The target is an SsgA family sporulation/cell division regulator from Streptomyces.

Target sequence: MQSSVSTQVPMTFLVTQERSFRVLVDLLFTPQDPDAVRFQYQLPGEEPVRWVLPRRLLADGLGTPVASGPVRIEPTGIDGPAQVLFSLQGRRGTARFRSRVQPIAAFLNRTAPAAAPPGRR

Starting minibinder: MDKLEKLLSQIIDVQKQIDETPDKKEKKKLEKKLSKLLSKFKKEFKKEAEKSDGGLPKNFDEKYGKKIDKLQNKIVIGFLTYLLIELVVN

The predicted pose of the binder on its target:
Amino acid sequence: MQSSVSTQVPMTFLVTQERSFRVLVDLLFTPQDPDAVRFQYQLPGEEPVRWVLPRRLLADGLGTPVASGPVRIEPTGIDGPAQVLFSLQGRRGTARFRSRVQPIAAFLNRTAPAAAPPGRR
Amino acid sequence: MDKLEKLLSQIIDVQKQIDETPDKKEKKKLEKKLSKLLSKFKKEFKKEAEKSDGGLPKNFDEKYGKKIDKLQNKIVIGFLTYLLIELVVN
């Protein structure tokens, strides 16, 4: 029996160099699409905003800078808890989100039985 | 003052009135007024974004930053955050 995995991760949405907002972002995984992690931001009364990252890219990006097409994921921060920066290049600019690594790593660990062959984690 | 700045000022004023109003019935009327202002803001925000090829309105932080800093209502902040995320993520 393979199950979907979801969690909410606190993130900082970086609008400009001096302006950011704290947000809760849903991370979703389904065994029917095991190569992807879906991110979504919900506001009641509005359509959710969704984006998708490759699961392996996300996992690798928690430990080392990675890039694939419009997506860059890189560890940040020197002091304190490990953090990660997402940069999503769209047609109209770059969306940037910052998060602690731990909740994302915990989420990815929960996906491992359903997503990949044993021994690759 | 442009339309977005004017709407932000009106939103700030209404959220202050909501915070100062203890009566549930009057507060609900003010929340409806706030909802209408947010809807107007969404329309104007999208019009300004079209002028910037779909990006952030020009000089966003210079023009609107001080008023955005005065937003205290979680619903209003969430709505603005949603518009900004939706704009840049698509």

All structures and binding effects here are computed, and none has been tested experimentally.

The first mutant changes P to L at position 57 and G to K at position 78, which is predicted to make it a better binder than the starting design. In helix 3, L57 rests against target strand residues F13 and V15, where proline makes no lasting contact. In helix 4, K78 only grazes target Y41 and L43, as glycine does. Added hydrophobic packing is a plausible cause, though the substitutions are not separated. Both carry forward into the parent, the design on which subsequent mutants are built.

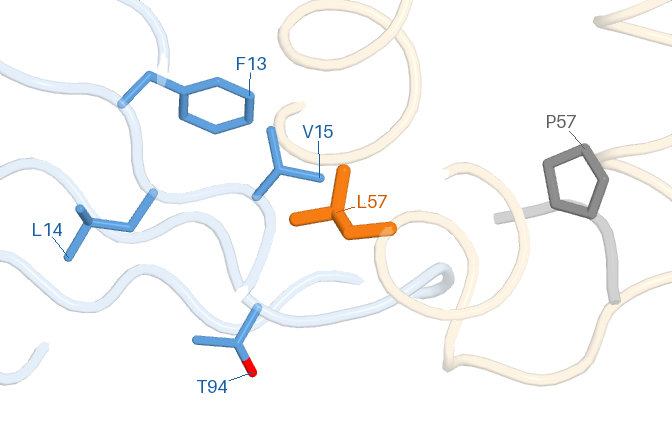
P to L at position 57 near target F13 and V15, with the old side chain gray, the new one orange and target residues blue. Each close-up shows one of several predicted models, with close polar atoms joined by dashes; the discussion ignores those that don't recur across predictions.

Changing L to F at position 56, L to M at position 57 and Y to L at position 82 probably impairs recognition severely, per the model. In the parent, L56 holds target R92, L57 covers target F13 and V15, and Y82 spreads over target Y41, L43, E46 and V49. The mutant cannot be placed reliably, so its contacts offer no explanation.

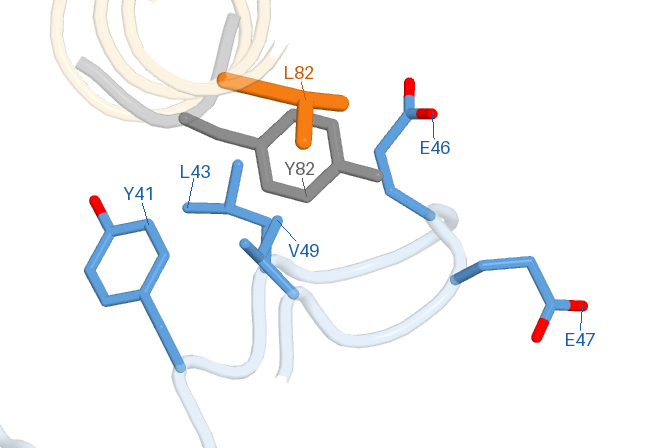
Y to L at position 82, with target Y41, L43, E46 and V49.

For L to S at position 57, I to Y at position 85 and N to Y at position 90, the predicted outlook is strongly negative. The binder sits differently: S57 loses target F13 and V15, Y85 keeps only V49 of a target patch that includes F13, Y41 and F97, and Y90 finds no stable partner. Lost hydrophobic contact probably contributes.

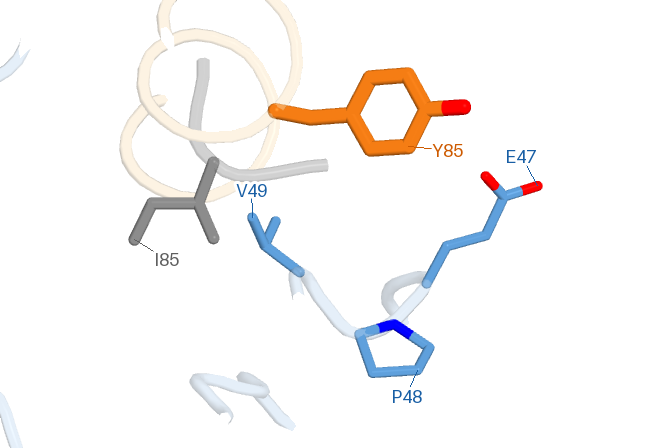
I to Y at position 85, with target E47, P48 and V49.

With V to L at position 89 in place, predicted binding rises. At the end of helix 4, valine touches target V49 and W51, whereas the longer leucine reaches target W51, L88 and A95. Binder V88 also gains backbone hydrogen bonds to target loop residues R91 and R92, suggesting that leucine seats the helix tip better. This mutant becomes the parent.

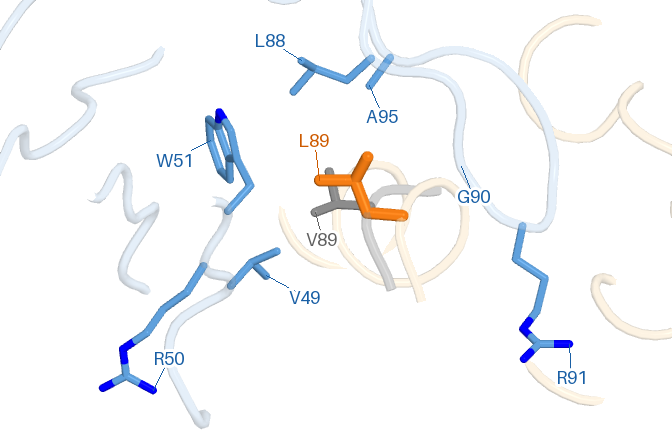
V to L at position 89, with target V49, W51, L88 and A95.

With S to N at position 9, D to P at position 53 and V to T at position 88, the binder is expected to grip better. N9 has no steady contact, and P53 just brushes target R91. T88 retains valine's backbone bonds and its packing against target G93, T94 and A95, while binder G55 and L56 gain backbone bonds to target R92. All three substitutions join the parent.

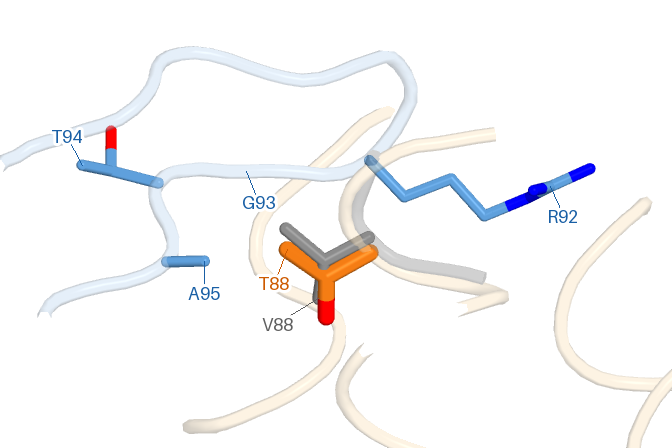
V to T at position 88, with target R92, G93, T94 and A95.

Against this parent, a mutant with L to Y at position 57, K to E at position 58 and T to K at position 88 is predicted to bind far more weakly. In a shifted pose, Y57 keeps target F13 but loses V15, and position 58 remains unengaged. K88 leaves target G93, T94 and A95 and lies near target R92, where like charges may repel.

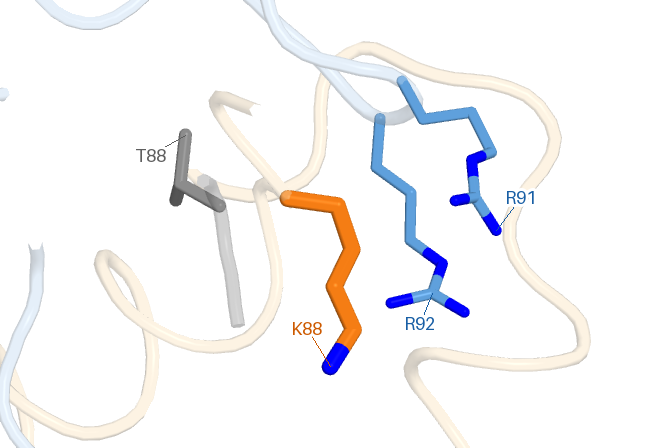
T to K at position 88, with target R91 and R92.

Changing L to N at position 89 makes the binder far inferior to the parent in modelled binding. Leucine's packing against target L88 and A95 and its backbone bond to target R91 disappear, and the binder shifts. A polar amide is presumably a poor match for this nonpolar site.

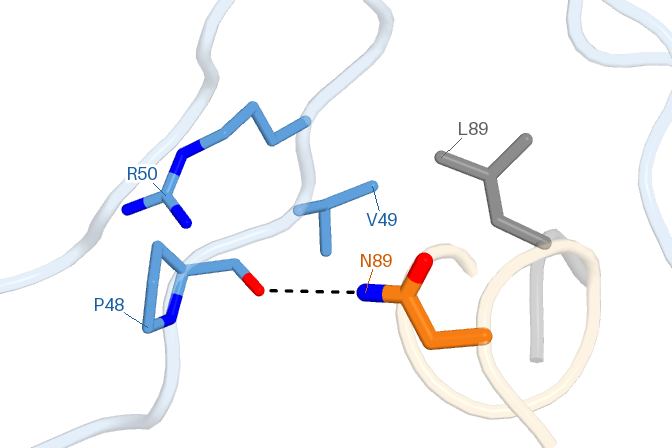
L to N at position 89, with target P48, V49 and R50.

Per the model, K to I at position 6 with T to F at position 88 probably impairs recognition greatly. Position 6 has no regular partner either way. F88 adds contact with target F13 but lacks threonine's backbone bonds to target R91 and R92, so the bulky ring may gain packing at the loop's expense.

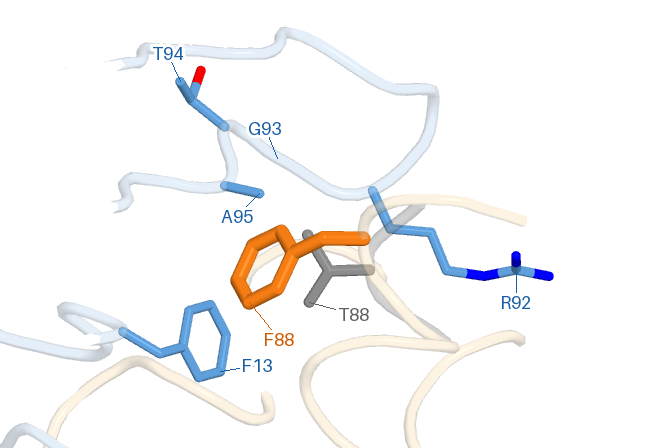
T to F at position 88, with target F13, R92, G93, T94 and A95.

For K to L at position 42, G to W at position 54 and D to T at position 69, the computed outlook is very poor. The substitutions remove the charges behind two salt bridges, K42 to target E46 and D69 to target R19, and put bulk in a loop beside target R92. No dependable complex emerges, leaving the cause unresolved.

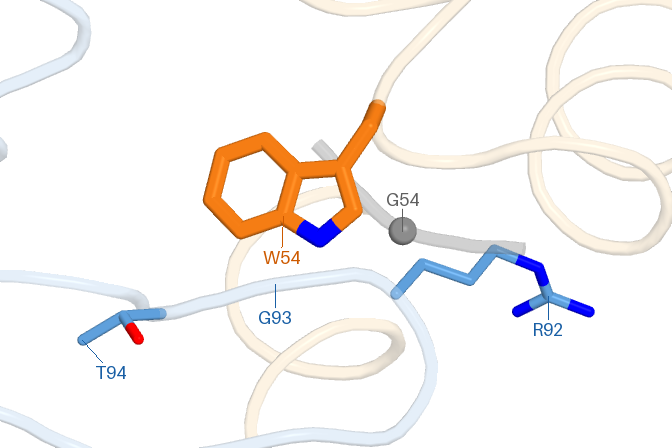
G to W at position 54, laid onto the parent's pose beside target R92, G93 and T94.

With L to K at position 87, L to F at position 89 and N to R at position 90, predicted binding falls sharply. The parent's residues here all hydrogen-bond to target R91 or R92. Positive charges near those arginines, or crowding by the ring, could be responsible, but the mutant's placement is too uncertain to tell.

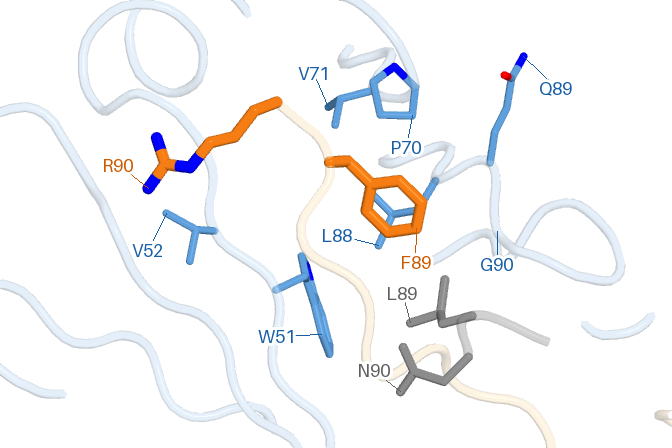
L to F at position 89 and N to R at position 90, laid onto the parent's pose near target W51, L88 and G90.

With I to F at position 68 and L to A at position 89, the binder is expected to grip much worse. As the pose shifts, position 68 trades target R19 for F21. A89 keeps the backbone bond to target R91 but seems too short to reach target L88 and A95.

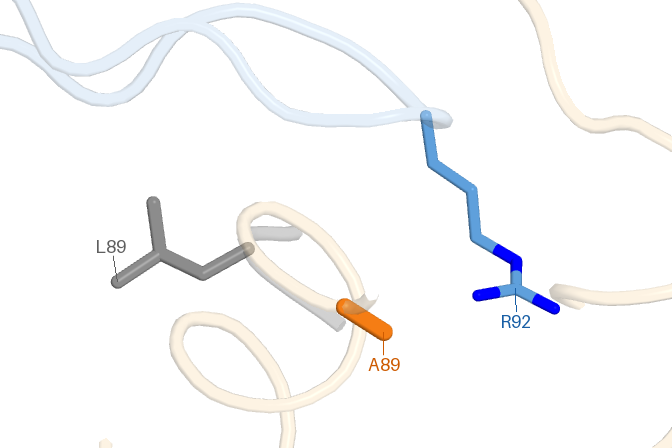
L to A at position 89, with target R92.

Compared with the parent, the mutant with G to A at position 65 binds far more weakly in the model. This helix 3 glycine makes a backbone hydrogen bond to target R19, whereas alanine merely leans on that residue. The binder shifts and loses backbone bonds to target R92, suggesting that even a methyl group is hard to accommodate.

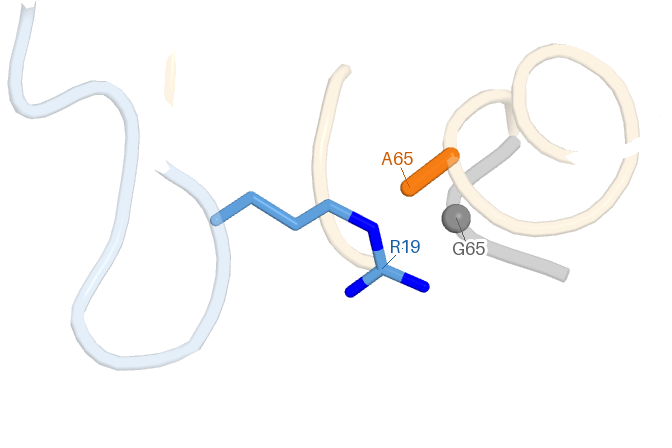
G to A at position 65, with target R19.

Changing L to S at position 89 is predicted to leave the binder far inferior to the parent. Serine only skims target R91 and R92 in a shifted pose, without leucine's hold on target L88 and A95. Like asparagine and alanine, it probably offers too little nonpolar surface.

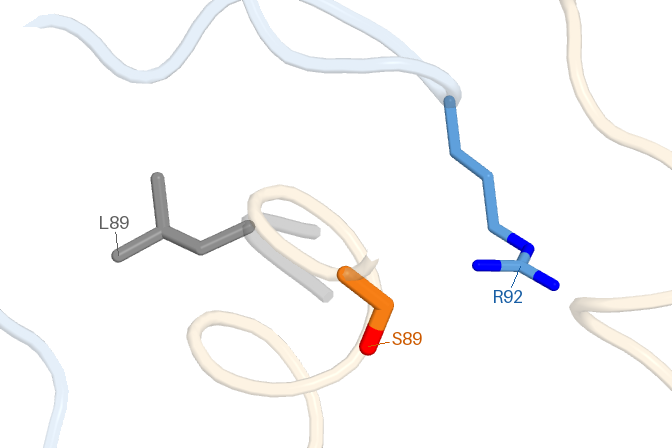
L to S at position 89, with target R92.

Per the model, G to A at position 55, L to Y at position 57 and L to M at position 87 together probably impair recognition. Y57 still covers target F13 and V15, and M87 adds packing against target R92, but A55 loses its backbone bond to that arginine. The binder's loop may need glycine's flexibility, though this is not isolated.

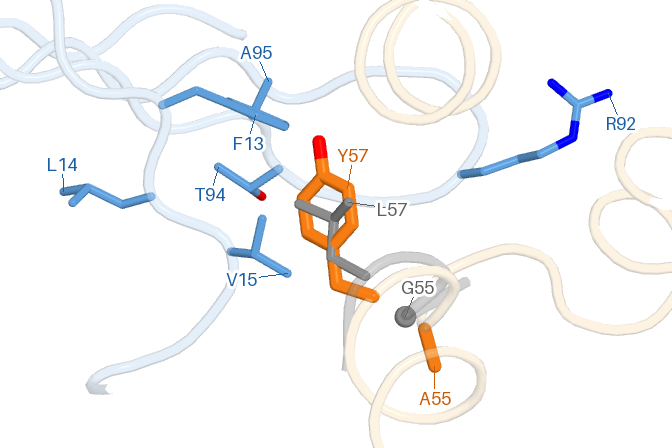
L to Y at position 57 and G to A at position 55, with target F13, V15 and R92.

For L to M at position 87 alone, the predicted outlook is neutral. The hydrogen bond to target R92 uses the binder's backbone and survives the swap. This points to position 55 or 57 in the previous mutant's loss. The parent keeps leucine.

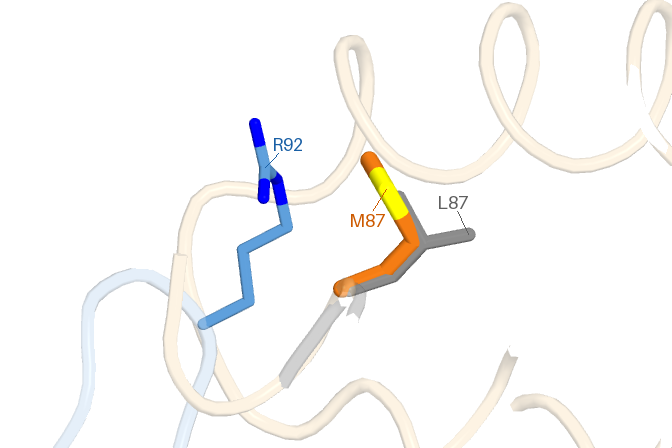
L to M at position 87, with target R92.

With K to I at position 6, L to P at position 57 and K to G at position 78, computed binding falls steeply. Contacts at positions 6 and 78 are unchanged, but P57 gives up target F13 and V15, and neighboring L56 lets go of target R92. This supports, without proving, a role for L57 in the first mutant's gain.

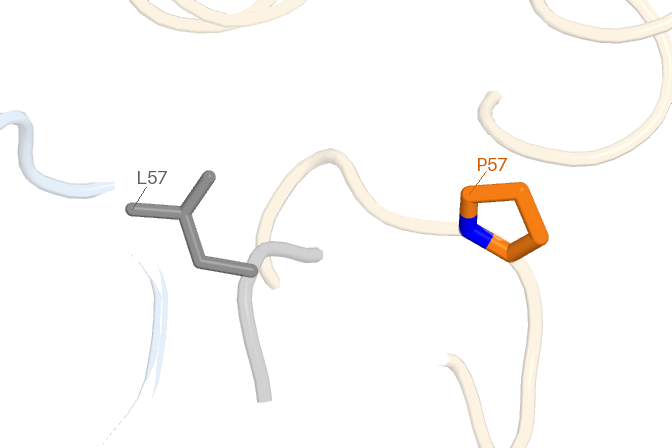
L to P at position 57, with no target residue near enough to draw.

With L to M at position 56, the binder is expected to grip about the same. Methionine, similarly sized and nonpolar, preserves both the packing and the backbone bond with target R92. Binder G55 and N90 lose hydrogen bonds to the target loop at no evident cost. The parent is retained.

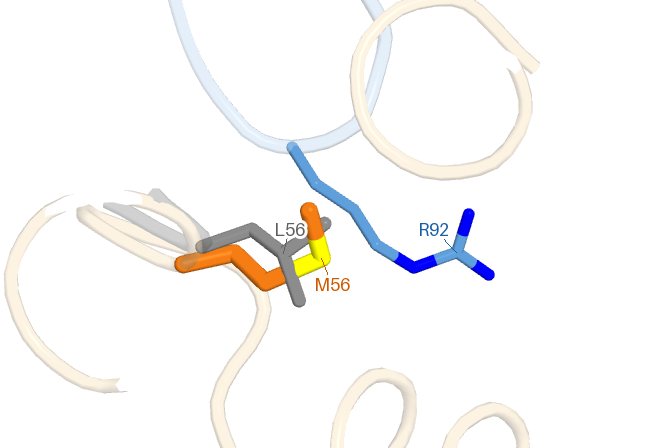
L to M at position 56, with target R92.

Set against the parent, the mutant with T to V at position 88 is predicted to bind far more weakly. Valine still lies against target G93, T94 and A95, but the backbone bonds to target R91 and R92 vanish. Threonine's hydroxyl may favor the geometry they need. Valine makes those bonds in an earlier parent, so the effect appears to depend on the surrounding sequence.

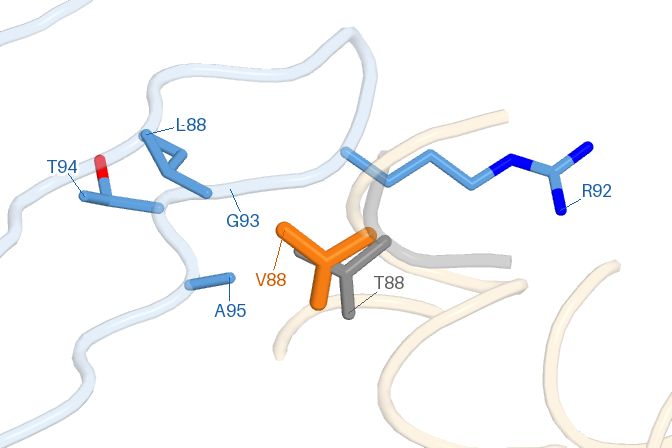
T to V at position 88, with target R92, G93, T94 and A95.

Changing Y to K at position 82 and I to Y at position 85 makes modelled binding far inferior to the parent's. K82 keeps tyrosine's partners and adds a salt bridge to target E46. Y85 retains target F13 and F97 but exchanges Y41 and V49 for A95. These contacts do not clearly explain so large a loss, although tyrosine may fit isoleucine's site poorly.

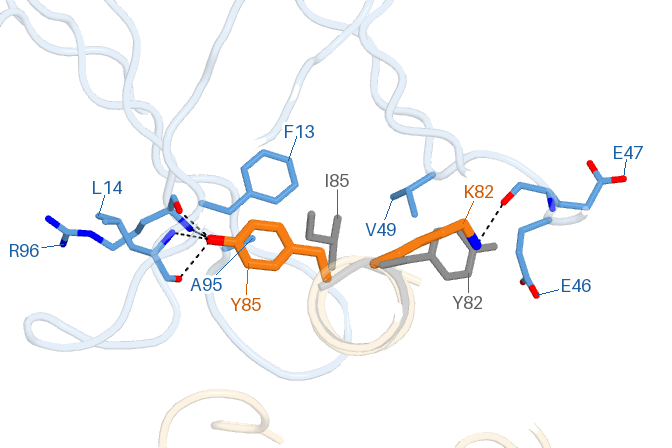
Y to K at position 82 and I to Y at position 85, with target F13, E46, V49 and A95.

The best design overall is the fifth mutant, which carries N9, P53, L57, K78, T88 and L89 and is predicted to bind far better than the start.

Final sequence: MDKLEKLLNQIIDVQKQIDETPDKKEKKKLEKKLSKLLSKFKKEFKKEAEKSPGGLLKNFDEKYGKKIDKLQNKIVIKFLTYLLIELTLN

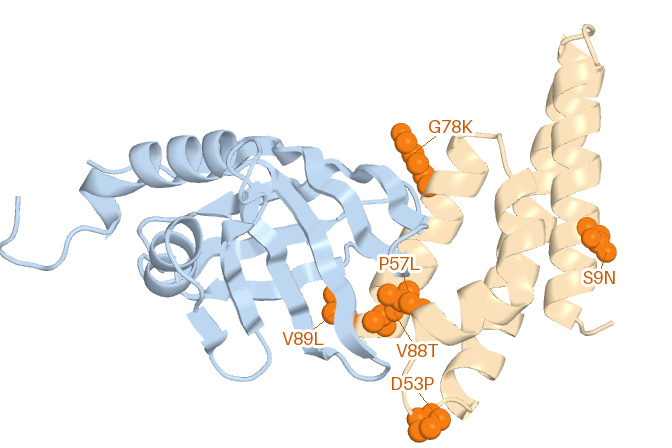
The final complex, with the target pale blue, the binder pale orange and side chains that differ from the start as orange spheres.

The predictions favor a binder that lays nonpolar side chains across the target's strands while its backbone bonds to the target's R91 and R92 loop. On helix 4, that means leucine at 89 against target L88 and A95, threonine at 88 beside the loop, and probably Y82 and I85 over the patch around target Y41 and V49. On helix 3, they favor leucine at 57 against target F13 and V15, and glycine at 65 beside target R19. The best design also keeps salt bridges from D61 and D69 to target R19 and from K42 to target E46, though their individual worth is untested.

Methionine is tolerated at binder position 56 or 87. The predictions disfavor small or polar residues at 89, valine or large side chains at 88, and alanine at 65. With less certainty, since the evidence comes from combined substitutions, they also disfavor proline or serine at 57, tyrosine at 85, replacing the loop glycines at 54 and 55, and positive charge near the target's loop arginines.